The target is a Paenibacillus protein annotated as a ferredoxin. Its site is a helical surface where charged side chains flank a small hydrophobic patch.

Target sequence: MINELKYKECIEACLQCMNACNVCYVSCLKEYELAMLRDCIALDRECADICAFAAQAMSRNSPFVKEICELCIQACLACAEECEKHDHDHCRQCAEACRRCADVCREMVGQL

Starting nanobody: QVQLVESGGGLVQAGGSLRLSCAASGFTVSTRNMYWYRQAPGKEREWVAAIISVSDETRYADSVKGRFTISRDNAKNTVYLQMNSLKPEDTAVYYCNVLLLGPGYGLGDYWGQGTQVTVSA

Here is the predicted structure of the unmutated complex.
């Protein structure tokens, strides 16, 4: 209850980003140009895992929420920059989710 | 080299309007989340508005919702803050901001020099 009120928007953004990165990950693996998508696939995996971890940390009021969410910002920006290089709907949607998540996490971290 | 240059500040009476500009160089504003912050004398810097890359979603601090509008002109590589119905409480130095990845995924937090907005009663 308290966790949900304090970090609710950031938790929701991280979970949405985790989902978008996982969808992009599996969608990239179905494309024929895998060599061109290697970095996107790798960063999708990293960003999804880091966003999931950040959501869990916020849900339990981890004493390391600030540092974990700062890492999440890095991962989201890196994933967004890579996904933006590729002309696929799943890459564009992932980049959008990553950019929004980085924004929400930055705002939350700035209040700590 | 990344640079942000704000302009358009000045003295205005309460109820008036101003448009701030942030000319960016060294990166493309259309591909980055762009922010406005402000700092009143003796107070901490506070977030004012954001425009989110890719989606063009805009977000605002509660104190400015309905009065301020963030936008961008990609051809001029410039971000704007339209400020309407100004109040004395809006008096501050306004800063443009961007967060960029550098080498090794290091975060670079870049700020302009700021532009003074003064709203008289």
């Amino acid at each position: 209850m308290i966790n949900e009120l304090k970090y609710k928007e950031c938790i929701e953004a991280c979970l949405q980003c985790m989902n978008a990165c996982n969808v992009c990950y599996v969608s990239c693996l179905k494309e024929y140009e895998l060599a061109m998508l290697r970095d996107c696939i790798a960063l999708d995996r990293e960003c999804a895992d880091i966003c999931a971890f950040a959501a869990q940390a916020m849900s339990r009021n981890s004493p390391f929420v600030k540092e974990i969410c700062e890492l999440c910002i890095q991962a989201c920006l890196a994933c967004a920059e890579e996904c933006e290089k590729h002309d696929h709907d799943h890459c564009r949607q992932c980049a959008e989710a990553c950019r929004r998540c980085a924004d929400v996490c930055r705002e939350m971290v700035g209040q700590l | 080299q990344v640079q942000l240059v704000e302009s358009g500040g000045g003295l205005v009476q309460a109820g008036g309007s101003l448009r701030l500009s942030c000319a960016a160089s060294g990166f493309t504003v259309s591909t980055r989340n762009m922010y406005w912050y402000r700092q009143a004398p003796g107070k901490e810097r506070e977030w004012v508005a954001a425009i989110i890359s890719v989606s063009d979603e805009t977000r605002y601090a509660d104190s400015v919702k309905g009065r301020f509008t963030i936008s961008r002109d990609n051809a001029k590589n410039t971000v704007y803050l339209q400020m309407n119905s100004l109040k004395p409480e809006d008096t501050a130095v306004y800063y443009c901001n961007v967060l960029l990845l550098g080498p090794g995924y290091g975060l670079g937090d870049y700020w302009g020099q700021g532009t003074q907005v003064t709203v008289s009663a």

Every structure and outcome here comes from computational prediction, not measurement. Numbering runs sequentially along each chain rather than by an antibody scheme.

Initially, the binder's CDR1 and CDR2 loops gather around target Arg99 and Asp103, while CDR3 covers target Gln74, Leu77, Ala78 and Arg106. Each round modifies the running best.

Round 1 changes serine 53 to proline in CDR2 and glycine 106 to glutamine in CDR3. The predicted consequence is roughly preserved binding. Proline rests against target Arg99 as serine did, and position 106 still only grazes target Gln74. Nearby contacts shift, with binder Tyr35 losing its hydrogen bond to target Asp103. The starting design stays.

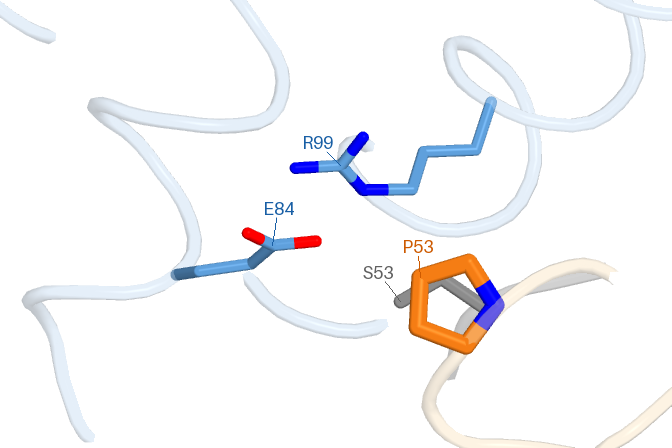
Serine 53 to proline near target Glu84 and Arg99, with the old side chain gray, the new one orange and target residues blue. Here and below, any dashes link polar atoms that lie close in one sampled model; a bond that most other predictions lack is treated as absent in the text.

In round 2, with asparagine 97 to leucine and leucine 101 to tyrosine in CDR3, the binder is expected to grip far worse. Leucine cannot reproduce Asn97's hydrogen bond to target Arg106, and tyrosine may crowd target Leu77, Ala78 and Glu81. No reliable pose emerges to check either idea, and the pair is dropped.

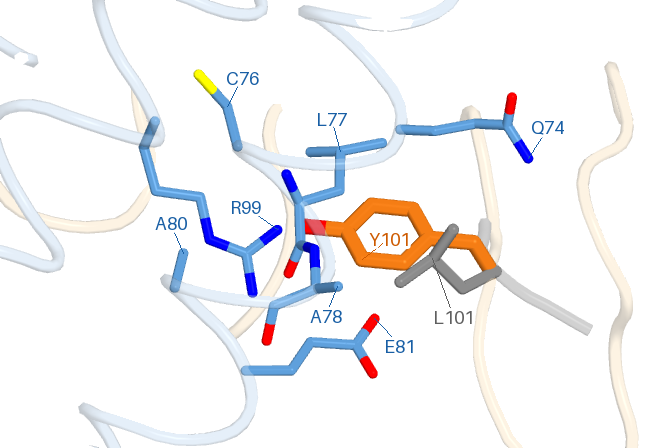
Leucine 101 to tyrosine, overlaid on the earlier pose near target Leu77, Ala78 and Glu81.

Round 3 tries isoleucine 52 to threonine and serine 53 to arginine in CDR2. The takeaway is that predicted binding deteriorates sharply, leaving the binder's placement uncertain. Both original residues lie against target Arg99, so the pair plausibly removes nonpolar packing while bringing positive charges together.

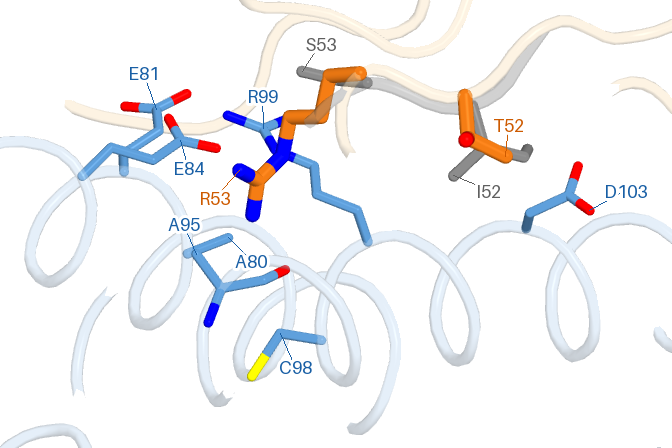
Isoleucine 52 to threonine and serine 53 to arginine, overlaid on the earlier pose near target Arg99 and Asp103.

Round 4 changes arginine 32 to lysine in CDR1, and the consequence is stronger predicted binding. The salt bridge to target Glu81 disappears, while a positive charge remains near target Arg99, so the contacts do not explain the gain. This becomes the running best.

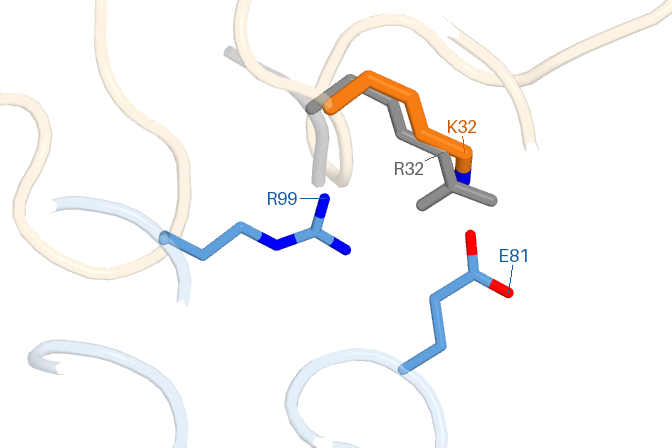
Arginine 32 to lysine beside target Glu81 and Arg99.

With alanine 50 to methionine and arginine 59 to aspartate in CDR2, round 5's modelled grip is far worse, and no convincing complex forms. Aspartate would face a like charge where Arg59 makes a salt bridge to target Asp103. Methionine adds bulk where alanine just brushes that same residue.

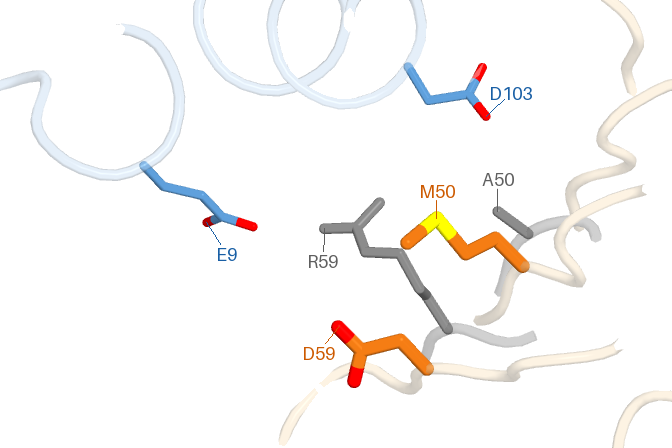
Alanine 50 to methionine and arginine 59 to aspartate, with target Glu9 and Asp103.

Round 6 combines asparagine 33 to leucine and tyrosine 35 to isoleucine in CDR1 with isoleucine 52 to aspartate. Predicted binding deteriorates greatly, with no dependable pose. The new CDR1 side chains cannot supply the hydrogen bonds from Asn33 to target Arg99's backbone or from Tyr35 to target Asp103. The added aspartate may also repel Asp103.

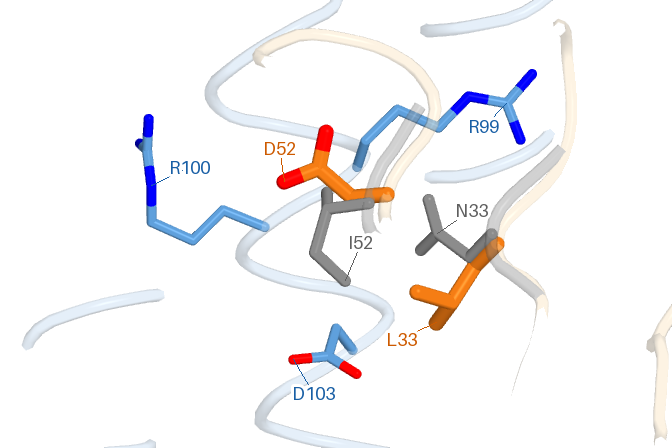
Isoleucine 52 to aspartate and asparagine 33 to leucine, overlaid on the earlier pose near target Arg99, Arg100 and Asp103.

Round 7 changes arginine 59 to lysine and, in CDR3, leucine 107 to glutamine. The computed consequence is much weaker binding and an unresolved pose. Lysine keeps the charge but may reach target Asp103 less well, while polar glutamine may poorly replace leucine against target Ile73 and Gln74.

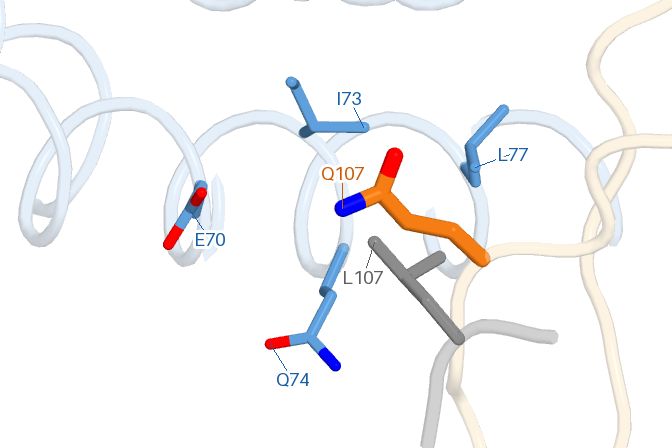
Leucine 107 to glutamine near target Glu70, Ile73, Gln74 and Leu77.

With asparagine 97 to glycine alone, round 8's binder is predicted to grip worse. The hydrogen bond to target Arg106 goes, and glycine makes no lasting contact in its place. Binder Tyr35 and Ser53 also lose packing, suggesting that Asn97 helps seat the wider interface.

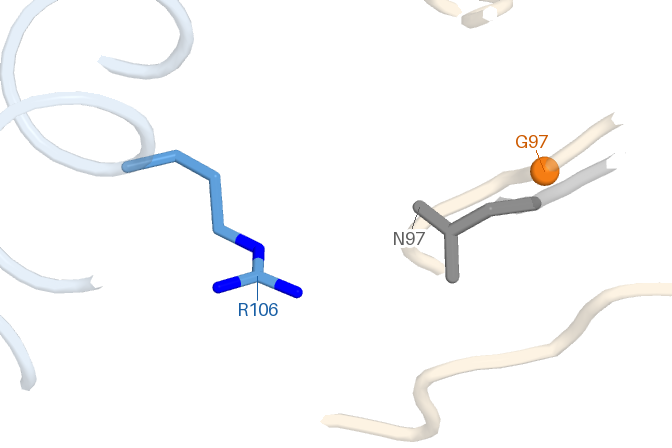
Asparagine 97 to glycine beside target Arg106.

For round 9, tyrosine 35 to methionine and arginine 59 to serine, the takeaway is a steep fall in predicted binding. The variant cannot be placed with confidence. Both original side chains engage target Asp103, by hydrogen bond and salt bridge respectively, so that carboxylate probably loses its polar partners.

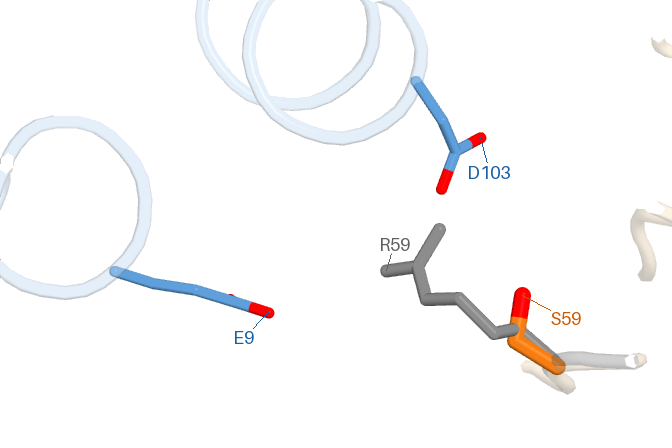
Arginine 59 to serine, overlaid on the earlier pose with target Glu9 and Asp103.

Round 10, still building on round 4, changes lysine 32 to glutamine and glycine 106 to lysine. The result is strengthened binding in the model. Neutral Gln32 hydrogen-bonds to target Arg99 where lysine presented a like charge. Lys106 only skims target Gln74, as glycine did, and binder Leu107 leaves target Ile73. Relief of repulsion may contribute, but neither substitution is isolated. Both carry forward.

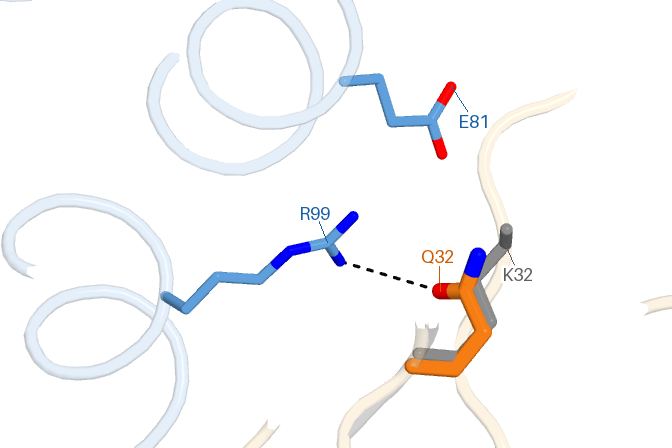
Lysine 32 to glutamine beside target Glu81 and Arg99.

In round 11, with isoleucine 52 to valine and leucine 101 to isoleucine, the binder is expected to grip better. Valine retains the packing against target Arg99 and Asp103. Ile101 keeps target Leu77 and Ala78 but trades Glu81 for Gln74. These conservative changes may refine the fit while staying hydrophobic, and both join the running best.

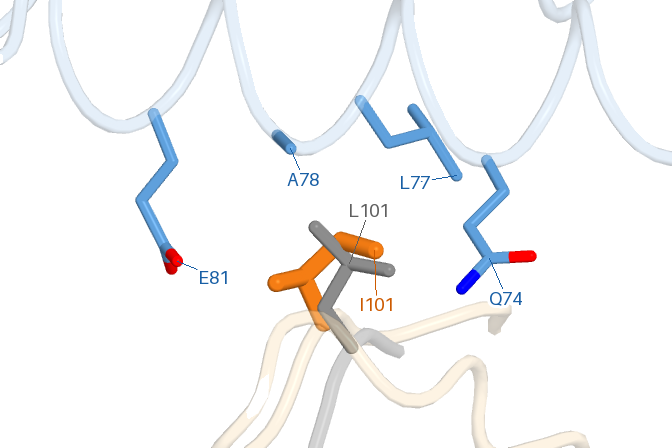
Leucine 101 to isoleucine among target Gln74, Leu77, Ala78 and Glu81.

Round 12 tries threonine 31 to glutamate in CDR1, and predicted binding deteriorates. The backbone hydrogen bond to target Arg99 survives, so the cost may come from placing a negative side chain near target Glu84. Threonine stays.

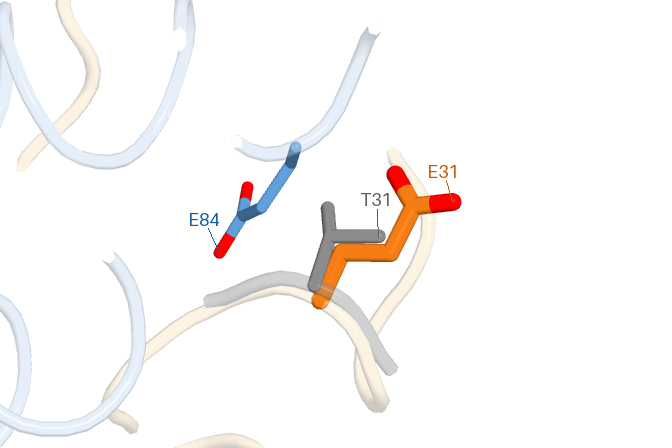
Threonine 31 to glutamate near target Glu84.

Round 13 changes glutamine 32 to lysine, plus valine 54 to arginine and glutamate 57 to threonine in CDR2. The predicted consequence is stronger binding. Lys32 exchanges the hydrogen bond to target Arg99 for a salt bridge to target Glu81, despite Arg99's nearby charge. Position 54 leaves target Glu96 and lightly touches Arg92, while position 57 loses its salt bridge to target Arg100. These mixed changes offer no clear explanation, but all are kept.

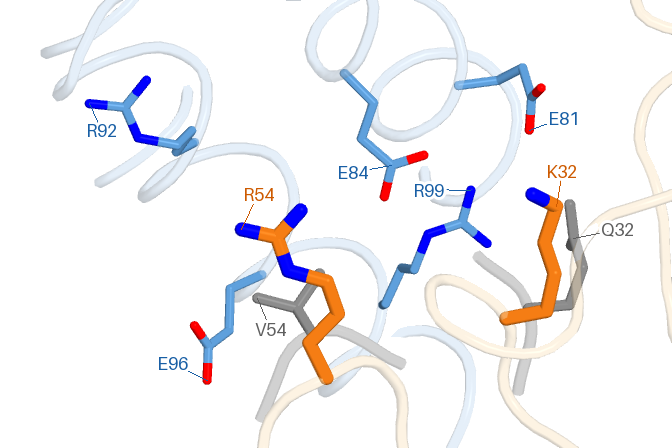
Glutamine 32 to lysine and valine 54 to arginine near target Glu81, Arg92, Glu96 and Arg99.

With asparagine 97 to glutamine in round 14, the modelled grip is worse. The longer amide still hydrogen-bonds to target Arg106, but binder Asp109 loses its salt bridge to that arginine. The extra length may disturb their shared arrangement, and asparagine remains.

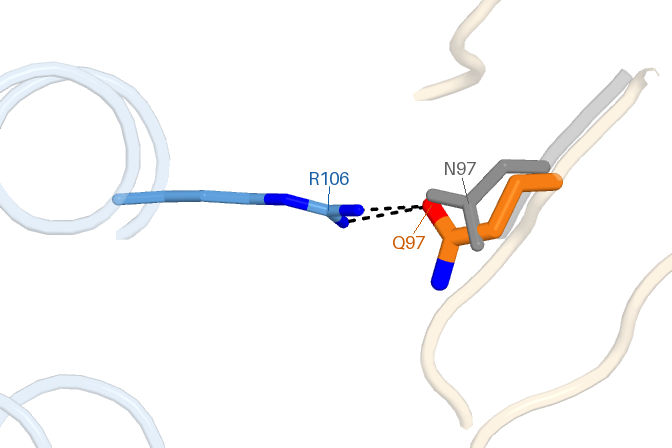
Asparagine 97 to glutamine beside target Arg106.

Round 15 combines asparagine 33 to serine, isoleucine 101 to phenylalanine and, also in CDR3, aspartate 109 to leucine. Expected binding deteriorates severely, without a trustworthy pose. Serine may fall short of target Arg99's backbone, phenylalanine may crowd target Leu77 and Ala78, and leucine cannot form the salt bridge to target Arg106.

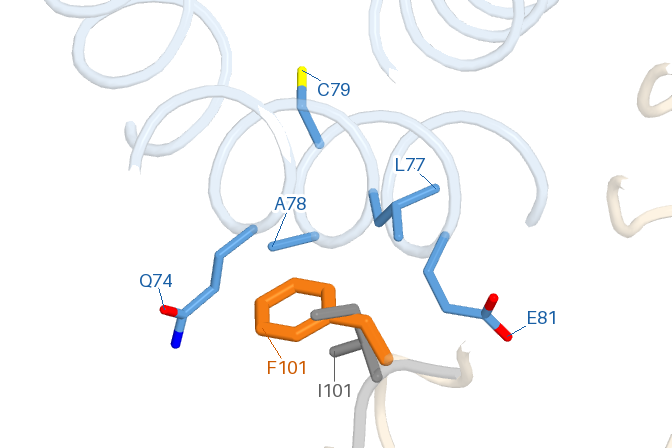
Isoleucine 101 to phenylalanine, overlaid on the earlier pose near target Gln74, Leu77 and Ala78.

Round 16 changes isoleucine 101 to valine and tyrosine 105 to alanine in CDR3. The consequence is greatly weakened predicted binding. Valine still meets target Leu77 and Ala78. Alanine preserves the backbone hydrogen bond to target Gln74 but loses the ring's packing against target Leu43 and Ala78. Poorer coverage of this hydrophobic patch is a likely cause.

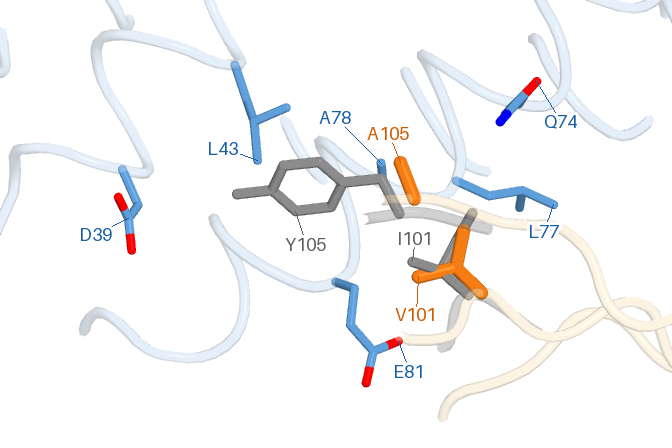
Isoleucine 101 to valine and tyrosine 105 to alanine near target Leu43, Gln74, Leu77 and Ala78.

With tyrosine 35 to histidine and isoleucine 101 to proline, round 17's binder is predicted to grip far worse, and its position is unclear. Histidine may not reach target Asp103 as the tyrosine hydroxyl does, and proline could distort CDR3 over target Leu77 and Ala78.

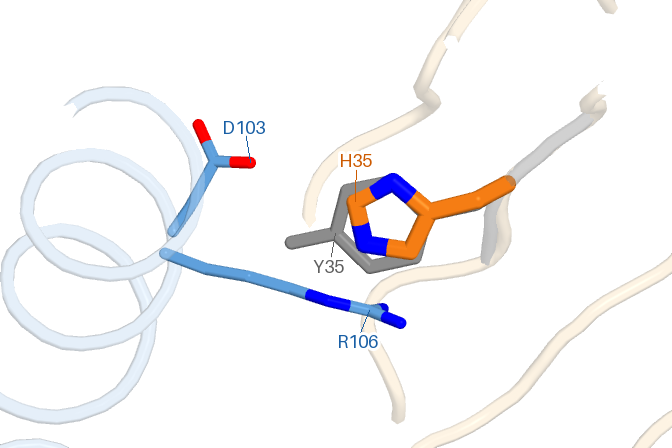
Tyrosine 35 to histidine, overlaid on the earlier pose beside target Asp103 and Arg106.

Round 18 applies aspartate 56 to glycine in CDR2 and glycine 108 to leucine in CDR3 to the round 13 design. The takeaway is that predicted binding improves. Neither position consistently touches the target before or after, so the effect may be indirect, through loop shape. Binder Thr31 gains a hydrogen bond to target Glu84, while binder Tyr37 and Arg59 lose some packing. Both substitutions are kept.

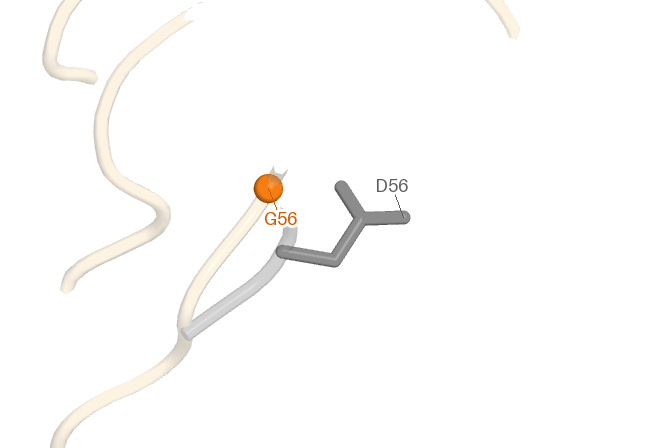
Aspartate 56 to glycine, with no target residue close enough to draw.

The round 18 design is the best overall, predicted to bind far better than the start. It carries Lys32, Val52, Arg54, Gly56, Thr57, Ile101, Lys106 and Leu108.

Final sequence: QVQLVESGGGLVQAGGSLRLSCAASGFTVSTKNMYWYRQAPGKEREWVAAIVSRSGTTRYADSVKGRFTISRDNAKNTVYLQMNSLKPEDTAVYYCNVLLIGPGYKLLDYWGQGTQVTVSA

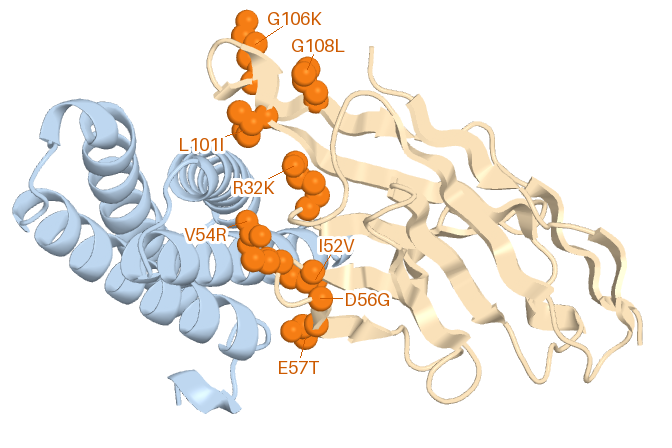
The final complex, with the target pale blue, the binder pale orange and side chains that differ from the start as orange spheres.

Against this target, the predictions favor well-matched polar partners for its charged residues. Binder Tyr35 and Arg59 offer a hydroxyl and a positive charge to target Asp103. Binder Asn97 and Asp109 offer a short amide and a negative charge to target Arg106, while Asn33 and the backbone of Thr31 hold target Arg99.

They also favor close nonpolar packing. Binder Leu99 and Ile101 cover target Leu77, the Tyr105 ring spans target Leu43 and Ala78, and a branched hydrophobe at binder position 52 sits against target Asp103. Binder position 32 is more permissive, with lysine and glutamine each appearing in improved designs.

The clearest things to avoid in the binder, each tested alone, are glutamate at 31 and glycine or glutamine at 97. The predictions also disfavor replacing the polar partners of target Asp103, putting an aromatic or proline at binder position 101, and removing the ring at 105, although those lessons rest on combined substitutions.